# Nanobody side chains at the helical face of a YCII-related protein

Target, a YCII-related domain-containing protein from Pseudomonadota: MFVVLLTYTKPMDAVEAVRGIHREFLDRLYQQDILLASGPQIPKTGGVLIARGGRSKDELMDILREDPFYIQDMATYNIIEFDPVKHHAAIKDLL

Starting nanobody (VHH): DVQLQASGGGSVQAGGSLRLSCVASQNIENILLLGWYRQVPGSQRERVALIYNTSTAYAGSVEGRFTISRDNAKNSIYLQMNNLKPEDSAVYYCRAHKKGDYWGQGTQVTVSS

Here is the predicted structure of the unmutated complex.
């Protein structure tokens, strides 16, 4: 599985202008069964994506390079791959 | 490779309208991110309008005055520019993103007071 940490590199008014098209990019990833969850950090200094396994970190980064936030230089991306050796039974088939 | 041909620039008085066109050399139906940018001499290109699939984003300075659209049947991207101001004077470039970036050659817009 992957945790993707987005850190904003532009002021919030610039990020907000692109957020609508970023959300449509994320919707496409949900439709492809790539993402499990996503949302803003608290406090709102960036975002978090939770992605399913089955791809390499490099393959995931190639997908994320098509994100409008990436293309418009709105955030940096840190991809953390982990092995979900312990997980809630309800998500067993989503891993 | 995508080749883009921009047109529709010209001179107009403040308050006027122009419609920019950008024709692609291939089918744009599967190109998700398209846009218009502008540049004045000595400055970096700035985003004017983007379309990602069906969603749009605008620079704050043009919101409510400019409208980006696409016509997949004509392989074309448009920028309708209304209520033009002298500060809108620039070279306007269309952009298509498909694994990499493809840019039109630019079209000059000049708005006189």

The site is mostly helical. One target stretch supplies Ile21, Glu24, Phe25 and Arg28, and another supplies Glu66, Pro68, Ile71 and Gln72. The binder's CDR2 lies mainly along the first, CDR3 and framework Tyr37 meet the second, and CDR1 reaches both. Numbering is sequential along each chain, not by an antibody scheme.

All structures and shifts in binding here are predictions, with nothing measured. Each mutant is built on and compared with the reference, the best design so far. Changed residues are always the binder's.

## CDR1 and CDR2 around target Glu24 and Arg28

The first mutant combines Leu32→Val and Ser55→Asp. Leu32 rests against target Arg28, while Ser55 touches Ile21 and hydrogen-bonds to Glu24. With these changes, the binder may well bind far less avidly, by prediction. No reliable complex emerges. Repulsion between Asp55 and Glu24 is plausible, but the valine could also contribute.

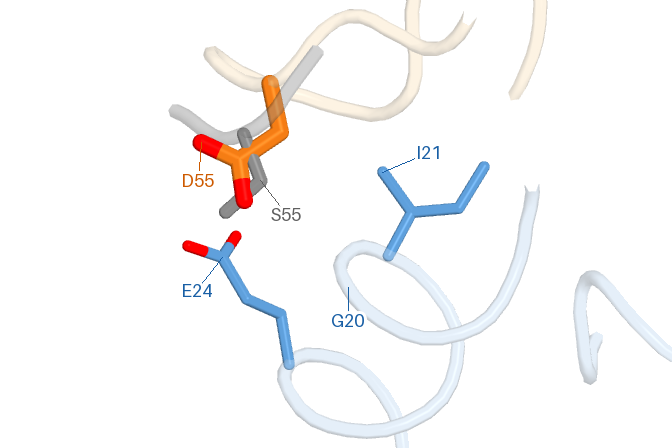
Ser55→Asp near target Gly20, Ile21 and Glu24, with the old side chain gray, the new one orange and target residues blue. Each close-up shows one of several predicted models, with close polar atoms joined by dashes; the discussion ignores those that don't recur across predictions.

Ser55→Ala removes the hydroxyl from that same neighbor of target Ile21 and Glu24. A quick computed pass says it seems to help binding, and it becomes the reference. Ala55 nestles against both residues, although the hydrogen bonds from positions 55 and 54 to Glu24 disappear. A small nonpolar group may suit this spot better, since exposed hydrogen bonds must compete with water.

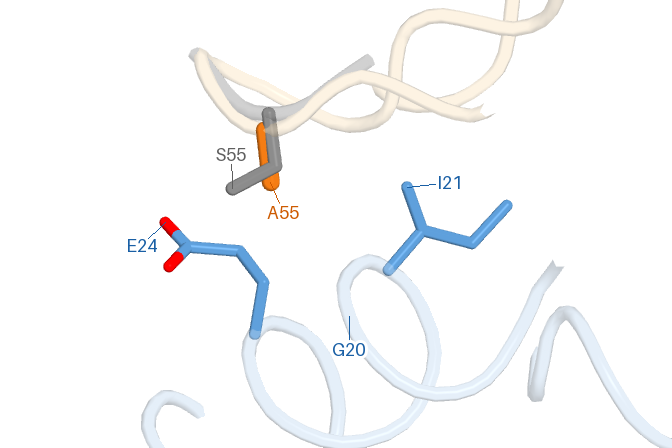
Ser55→Ala beside target Gly20, Ile21 and Glu24.

## The loops facing target Glu66 and Ile71

Lys99→Gly removes a CDR3 side chain that only grazes target Glu66. Basically, it pushes predicted binding nowhere, and the reference stays. Gly99 is just as marginal a contact, suggesting that the lysine's opposite charge earns little here.

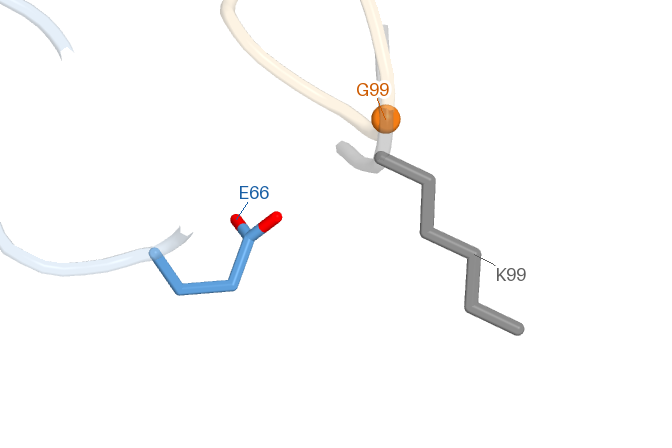
Lys99→Gly near target Glu66.

Leu33→Ile reshapes the CDR1 residue lying against target Ile71. Against the reference, predicted binding is much weaker. The mutant finds no convincing placement. Isoleucine is equally hydrophobic but branches closer to the backbone, which may disturb the loop or its fit.

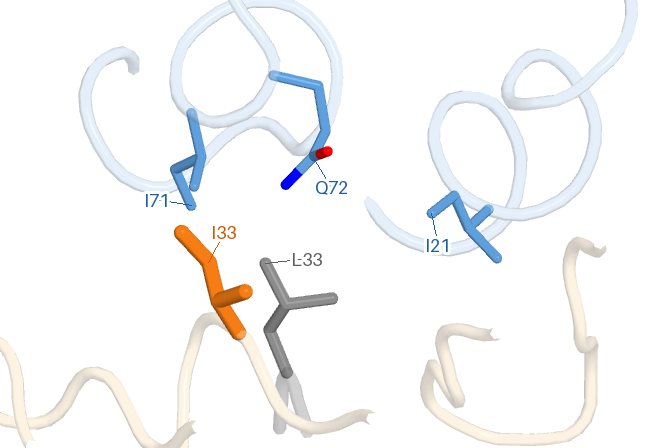
Leu33→Ile laid onto the earlier design's pose, with target Ile21, Ile71 and Gln72.

Tyr58→Ser and Lys99→Asp alter two residues that brush target Ala17 and Glu66, respectively. Set against the reference, the mutant's computed binding is inferior. Ser58 has no lasting contact, and Asp99 puts a negative charge near Glu66. Since simply removing the lysine is neutral, repulsion is a likely cost, though the lost tyrosine may matter too.

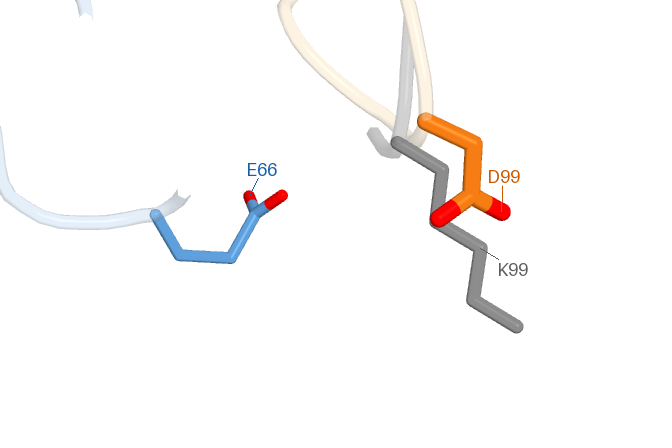
Lys99→Asp near target Glu66.

Leu33→Ile returns, now with Asn53→Arg. Leu33 touches target Ile71, and Asn53 hydrogen-bonds to Glu24. With this pair, the binder may well bind less avidly in the model. Ile33 reaches Pro68 and Ile71, while Arg53 presses against the similarly charged Arg28. Binder Leu32 shifts from Arg28 to Glu66, Tyr52 loses Arg28, and Arg47 bonds to the backbone of target Ala14. Repulsion may drive this rearrangement, but the contacts do not explain why the pair fares less poorly than Ile33 alone.

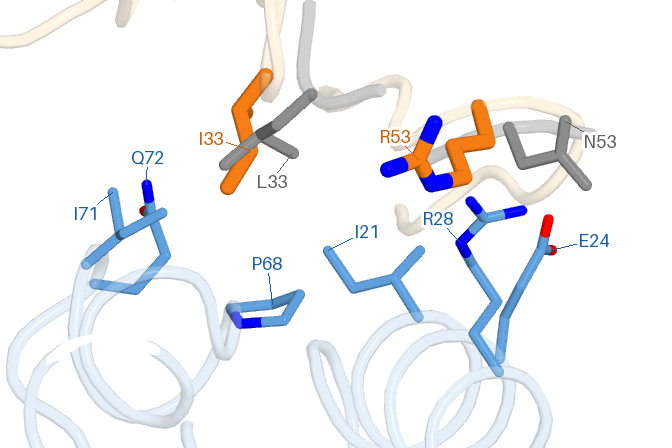
Leu33→Ile and Asn53→Arg among target Ile21, Glu24, Arg28, Pro68, Ile71 and Gln72.

Leu33→Pro puts a ring in place of the side chain that meets target Ile71. On a quick computed pass, it seems to hurt binding badly. No dependable binding mode appears. Proline shortens the reach and restricts the backbone, so, as with isoleucine, the likely problem is shape.

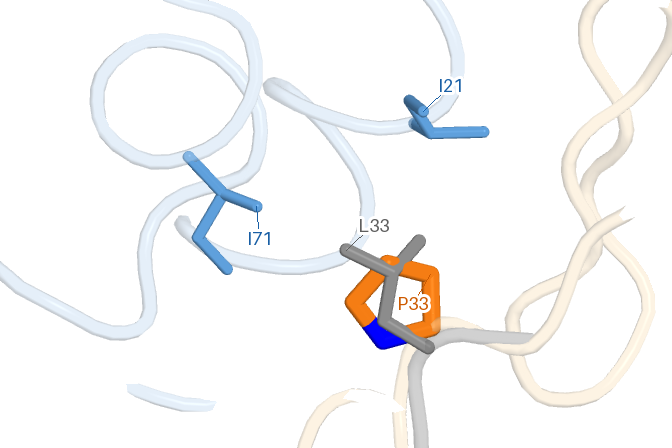
Leu33→Pro laid onto the earlier design's pose, with target Ile21 and Ile71.

## CDR2 and its neighbors along target Ile21

Leu34→Met comes with Asn53→Gly. Leu34 makes no consistent target contact, while Asn53 lies against Glu24 and hydrogen-bonds to it. Basically, the pair pushes predicted binding upward, and both changes enter the reference. Met34 stays off the target, and Gly53 only skims Arg28. Glycine may ease the CDR2 turn, or methionine may improve internal packing. Neither is tested alone.

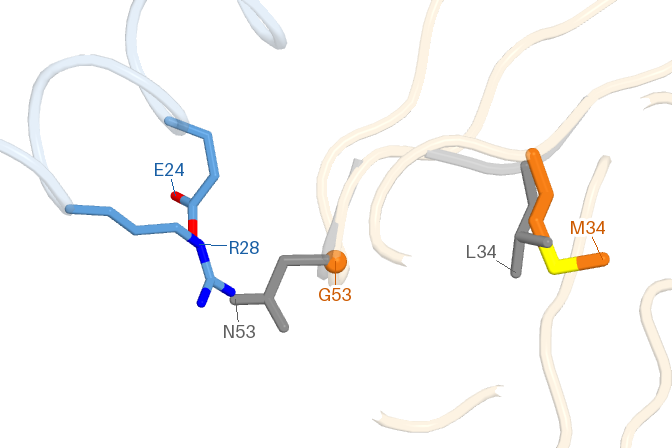
Asn53→Gly and Leu34→Met, with target Glu24 and Arg28.

The next mutant carries Tyr52→Asp and Arg95→Tyr. Tyr52 spans target Ile21, Glu24, Phe25, Arg28 and Pro68, whereas Arg95 sits at the fringe of Ile71 and Gln72. Versus the reference, modelled binding is weaker. Asp52 keeps Ile21 and forms a salt bridge with Arg28, Tyr95 remains peripheral, and binder Ala57 loses Ile21. The salt bridge probably cannot replace the ring's broad coverage.

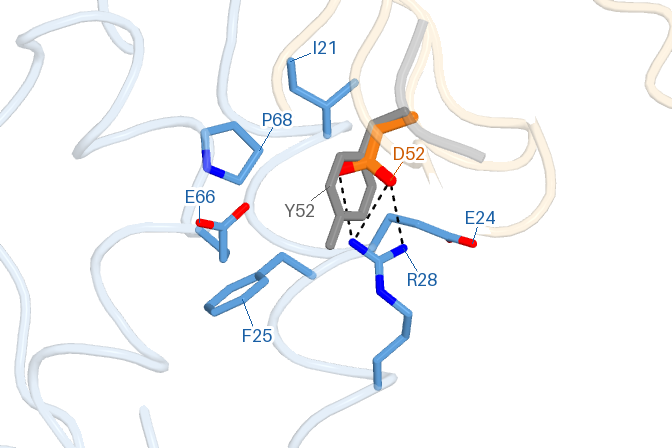
Tyr52→Asp among target Ile21, Glu24, Phe25, Arg28, Glu66 and Pro68.

Ala55→Thr is paired with His97→Met. Ala55 touches target Ile21 and Glu24, and His97 leans on Ile71. Set against the reference, this mutant's predicted binding is far inferior. Its position on the target is unresolved. Threonine may crowd the helix, or flexible methionine may be a poor substitute for the histidine ring.

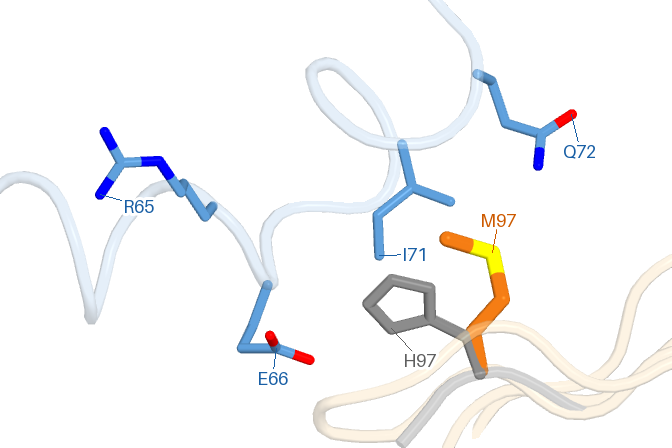
His97→Met laid onto the earlier design's pose, with target Arg65, Glu66, Ile71 and Gln72.

Tyr52→Asp now appears alone, removing the ring that stretches from target Ile21 and Phe25 to Pro68. With it, the binder is expected to bind far less avidly. No credible complex forms in the model, which implicates the aspartate in the earlier loss. A short, charged group probably suits this partly hydrophobic patch poorly. Why Tyr95 softens the loss is unclear from its contacts.

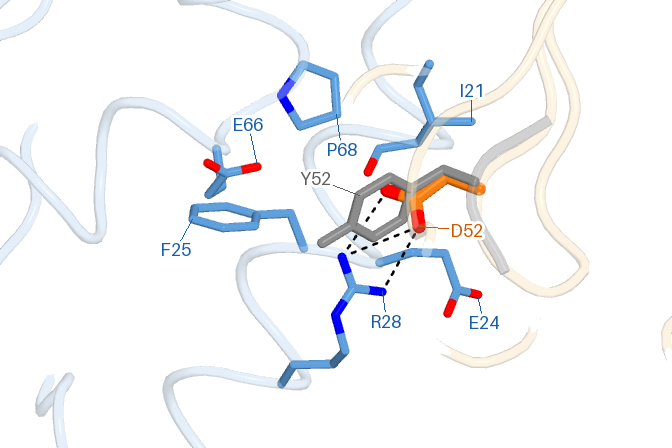
Tyr52→Asp with target Ile21, Glu24, Phe25, Arg28, Glu66 and Pro68.

Tyr52→Leu and Ala57→Val change that same ring and another neighbor of target Ile21. A quick computed pass suggests that they hurt binding greatly. The binder has no well-defined placement. Leucine lacks the flat aromatic face and valine adds bulk near the helix, so either could spoil the fit.

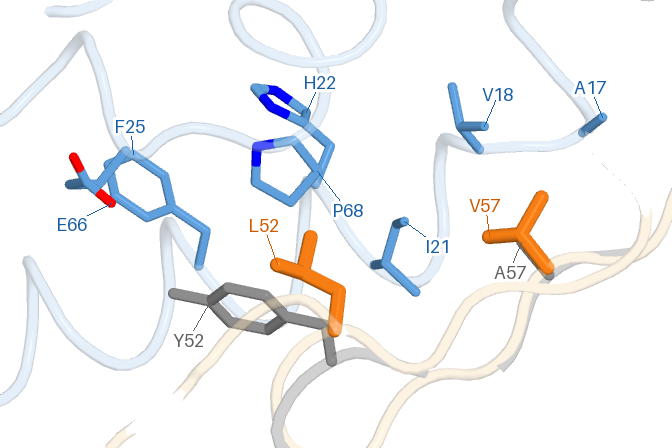
Tyr52→Leu and Ala57→Val laid onto the earlier design's pose, with target residues including Val18, Ile21, Phe25 and Pro68.

Leu50→Tyr and Ala55→Leu enlarge two residues touching target Ile21. Leu50 also meets Gln72, and Ala55 meets Glu24. Basically, the pair pushes predicted binding sharply downward. No trustworthy arrangement emerges, perhaps because one or both side chains are too large for the space around Ile21.

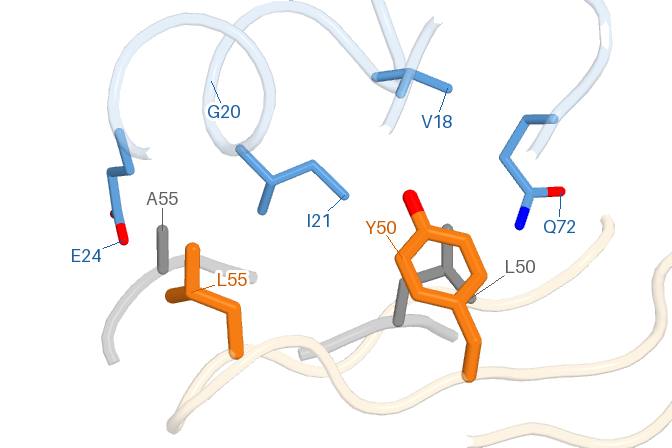
Leu50→Tyr and Ala55→Leu near target Val18, Gly20, Ile21, Glu24 and Gln72.

Leu32→Ile and Tyr52→Gln alter the residue beside target Arg28 and the ring spanning both target stretches. Compared with the reference, computed binding is much weaker. The docking is again uncertain. Losing the ring would fit the other results at position 52, though branching at 32 may share the cost.

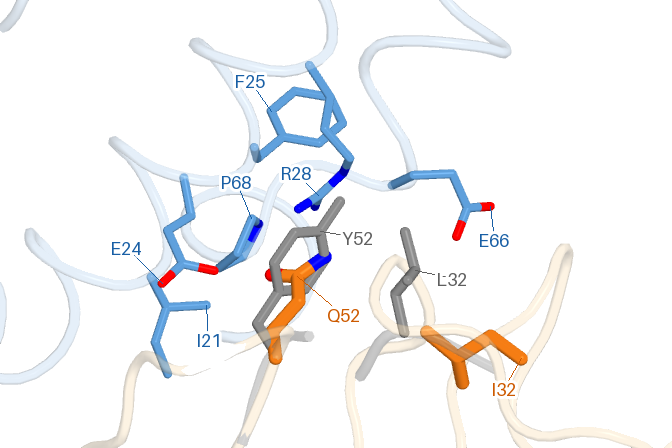
Tyr52→Gln and Leu32→Ile, with target Ile21, Glu24, Phe25, Arg28, Glu66 and Pro68.

## CDR3 and the surrounding interface

Leu32→Gly and Lys99→Gly remove side chains that rest on target Arg28 and graze Glu66, respectively. Set against the reference, the mutant's predicted binding is superior, and both changes are carried forward. Gly32 makes no persistent contact, the Gly99 backbone hydrogen-bonds to Glu66, and binder Leu33 now also reaches Pro68. Extra flexibility may let the loops settle. Lys99→Gly alone is neutral on an earlier reference, so the gain may need Gly32 or the other accumulated changes.

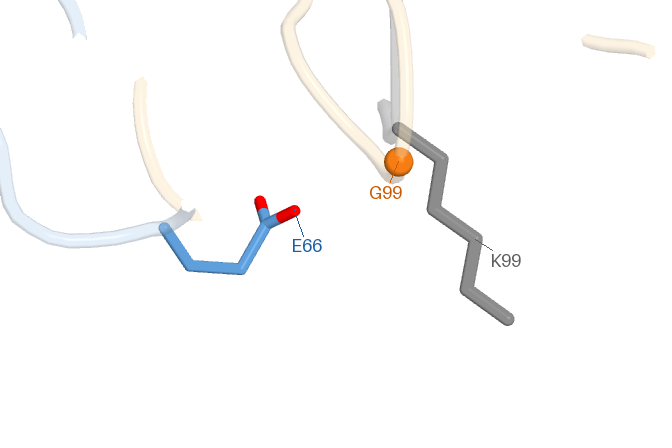
Lys99→Gly beside target Glu66.

Leu50→Phe comes with Lys98→Arg. Leu50 bridges target Ile21 and Gln72, while Lys98 is scarcely in reach of Glu66. With these changes, the binder may well bind far less avidly, as modelled. Phe50 keeps Gln72 but loses Ile21, Arg98 stays marginal, and binder Tyr37 loses its hydrogen bond to Gln72. The pattern suggests a poorly fitting ring at 50, although that change is not isolated.

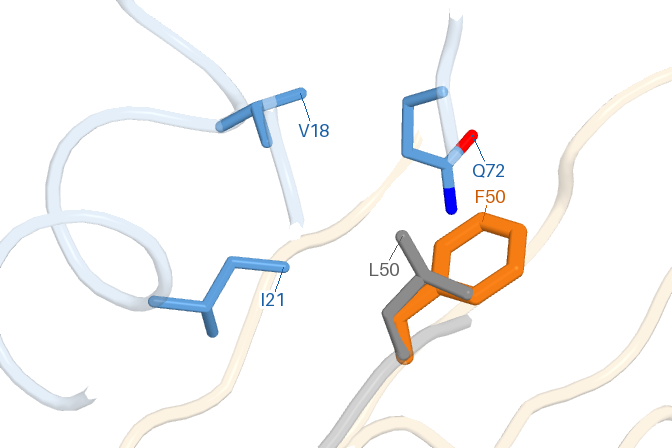
Leu50→Phe near target Val18, Ile21 and Gln72.

Asn30→Thr changes a CDR1 residue with no regular target partner. On a quick computed pass, it seems binding-neutral, and the reference stays. Thr30 also stands clear of the target, which probably explains the tolerance.

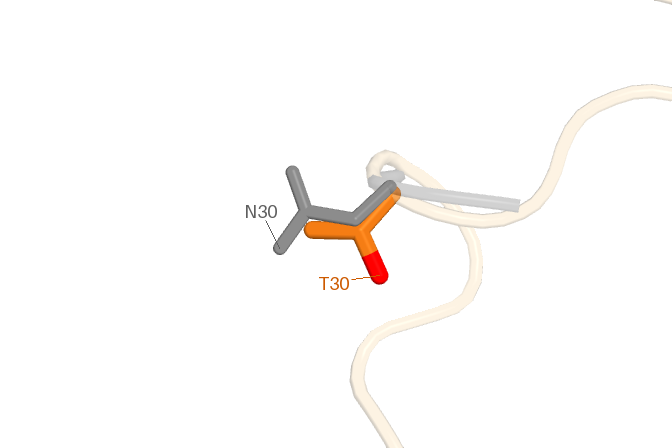
Asn30→Thr, with no target residue close enough to draw.

Tyr52→Leu and Ala55→Pro change the broad aromatic contact and the alanine beside target Ile21 and Glu24. Basically, they push predicted binding downward. Leu52 retains all the tyrosine's partners, and Pro55 adds Gly20 to the alanine's. The contacts alone do not explain the loss. Leucine may fill the space less well, or proline may strain the loop.

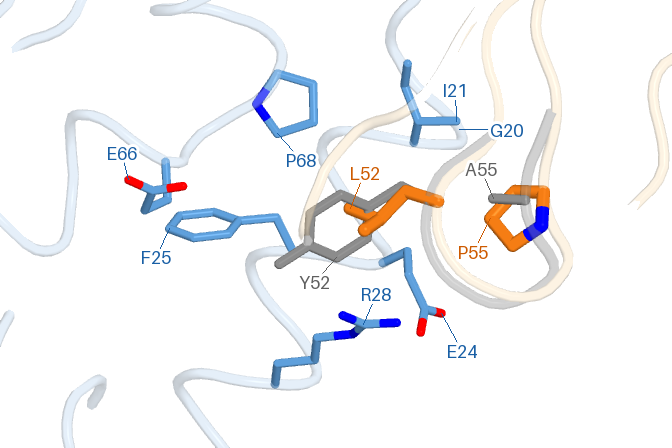
Tyr52→Leu and Ala55→Pro among target Gly20, Ile21, Glu24, Phe25, Arg28, Glu66 and Pro68.

Gly99→Pro replaces the residue whose backbone hydrogen-bonds to target Glu66. Versus the reference, predicted binding is weaker. Pro99 makes only glancing contact with Glu66. Proline has no backbone NH to donate and stiffens the loop, which likely accounts for the lost bond.

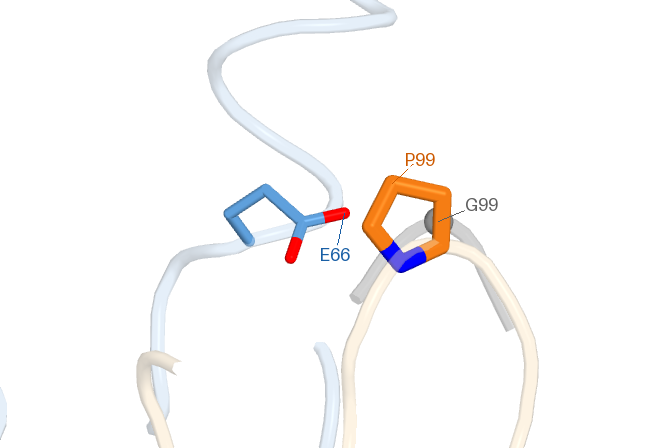
Gly99→Pro beside target Glu66.

## The assembled interface

The best design carries Leu32→Gly, Leu34→Met, Asn53→Gly, Ser55→Ala and Lys99→Gly. It is predicted to bind far better than the start, with moderate confidence in the modelled interface.

Final sequence: DVQLQASGGGSVQAGGSLRLSCVASQNIENIGLMGWYRQVPGSQRERVALIYGTATAYAGSVEGRFTISRDNAKNSIYLQMNNLKPEDSAVYYCRAHKGGDYWGQGTQVTVSS

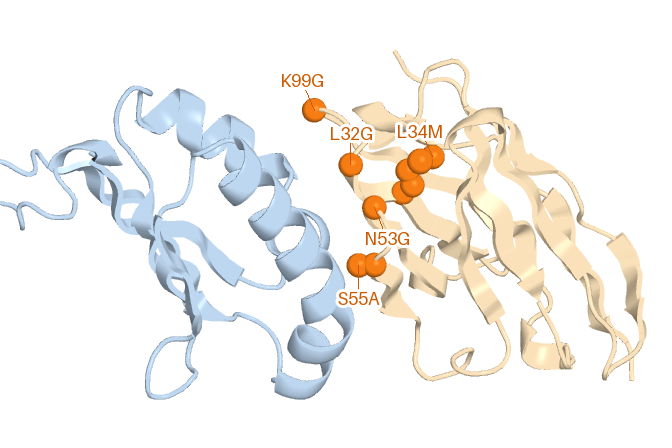
The final complex, with the target pale blue, the binder pale orange and side chains that differ from the start as orange spheres.

The predictions favor a closely fitted, largely nonpolar core. Binder Tyr52 spreads its ring across target Ile21, Glu24, Phe25, Arg28 and Pro68, and every mutant replacing it fares worse. Leucine is preferred at 33, against Pro68 and Ile71, and apparently at 50, between Ile21 and Gln72. Small alanines suit 55, beside Ile21 and Glu24, and 57, beside Val18 and Ile21. His97 covers Ile71, though the evidence for 50, 57 and 97 comes from paired changes.

Around that core, binder Tyr37 and Arg47 hydrogen-bond to target Gln72, and the Gly99 backbone bonds to Glu66. The favored design also has glycines at 32 and 53 and methionine at 34, whose separate contributions are unknown. The predictions argue against isoleucine or proline at 33 and proline at 99. More tentatively, they disfavor added bulk around Ile21, acidic groups near Glu24 or Glu66, and a positive charge next to Arg28.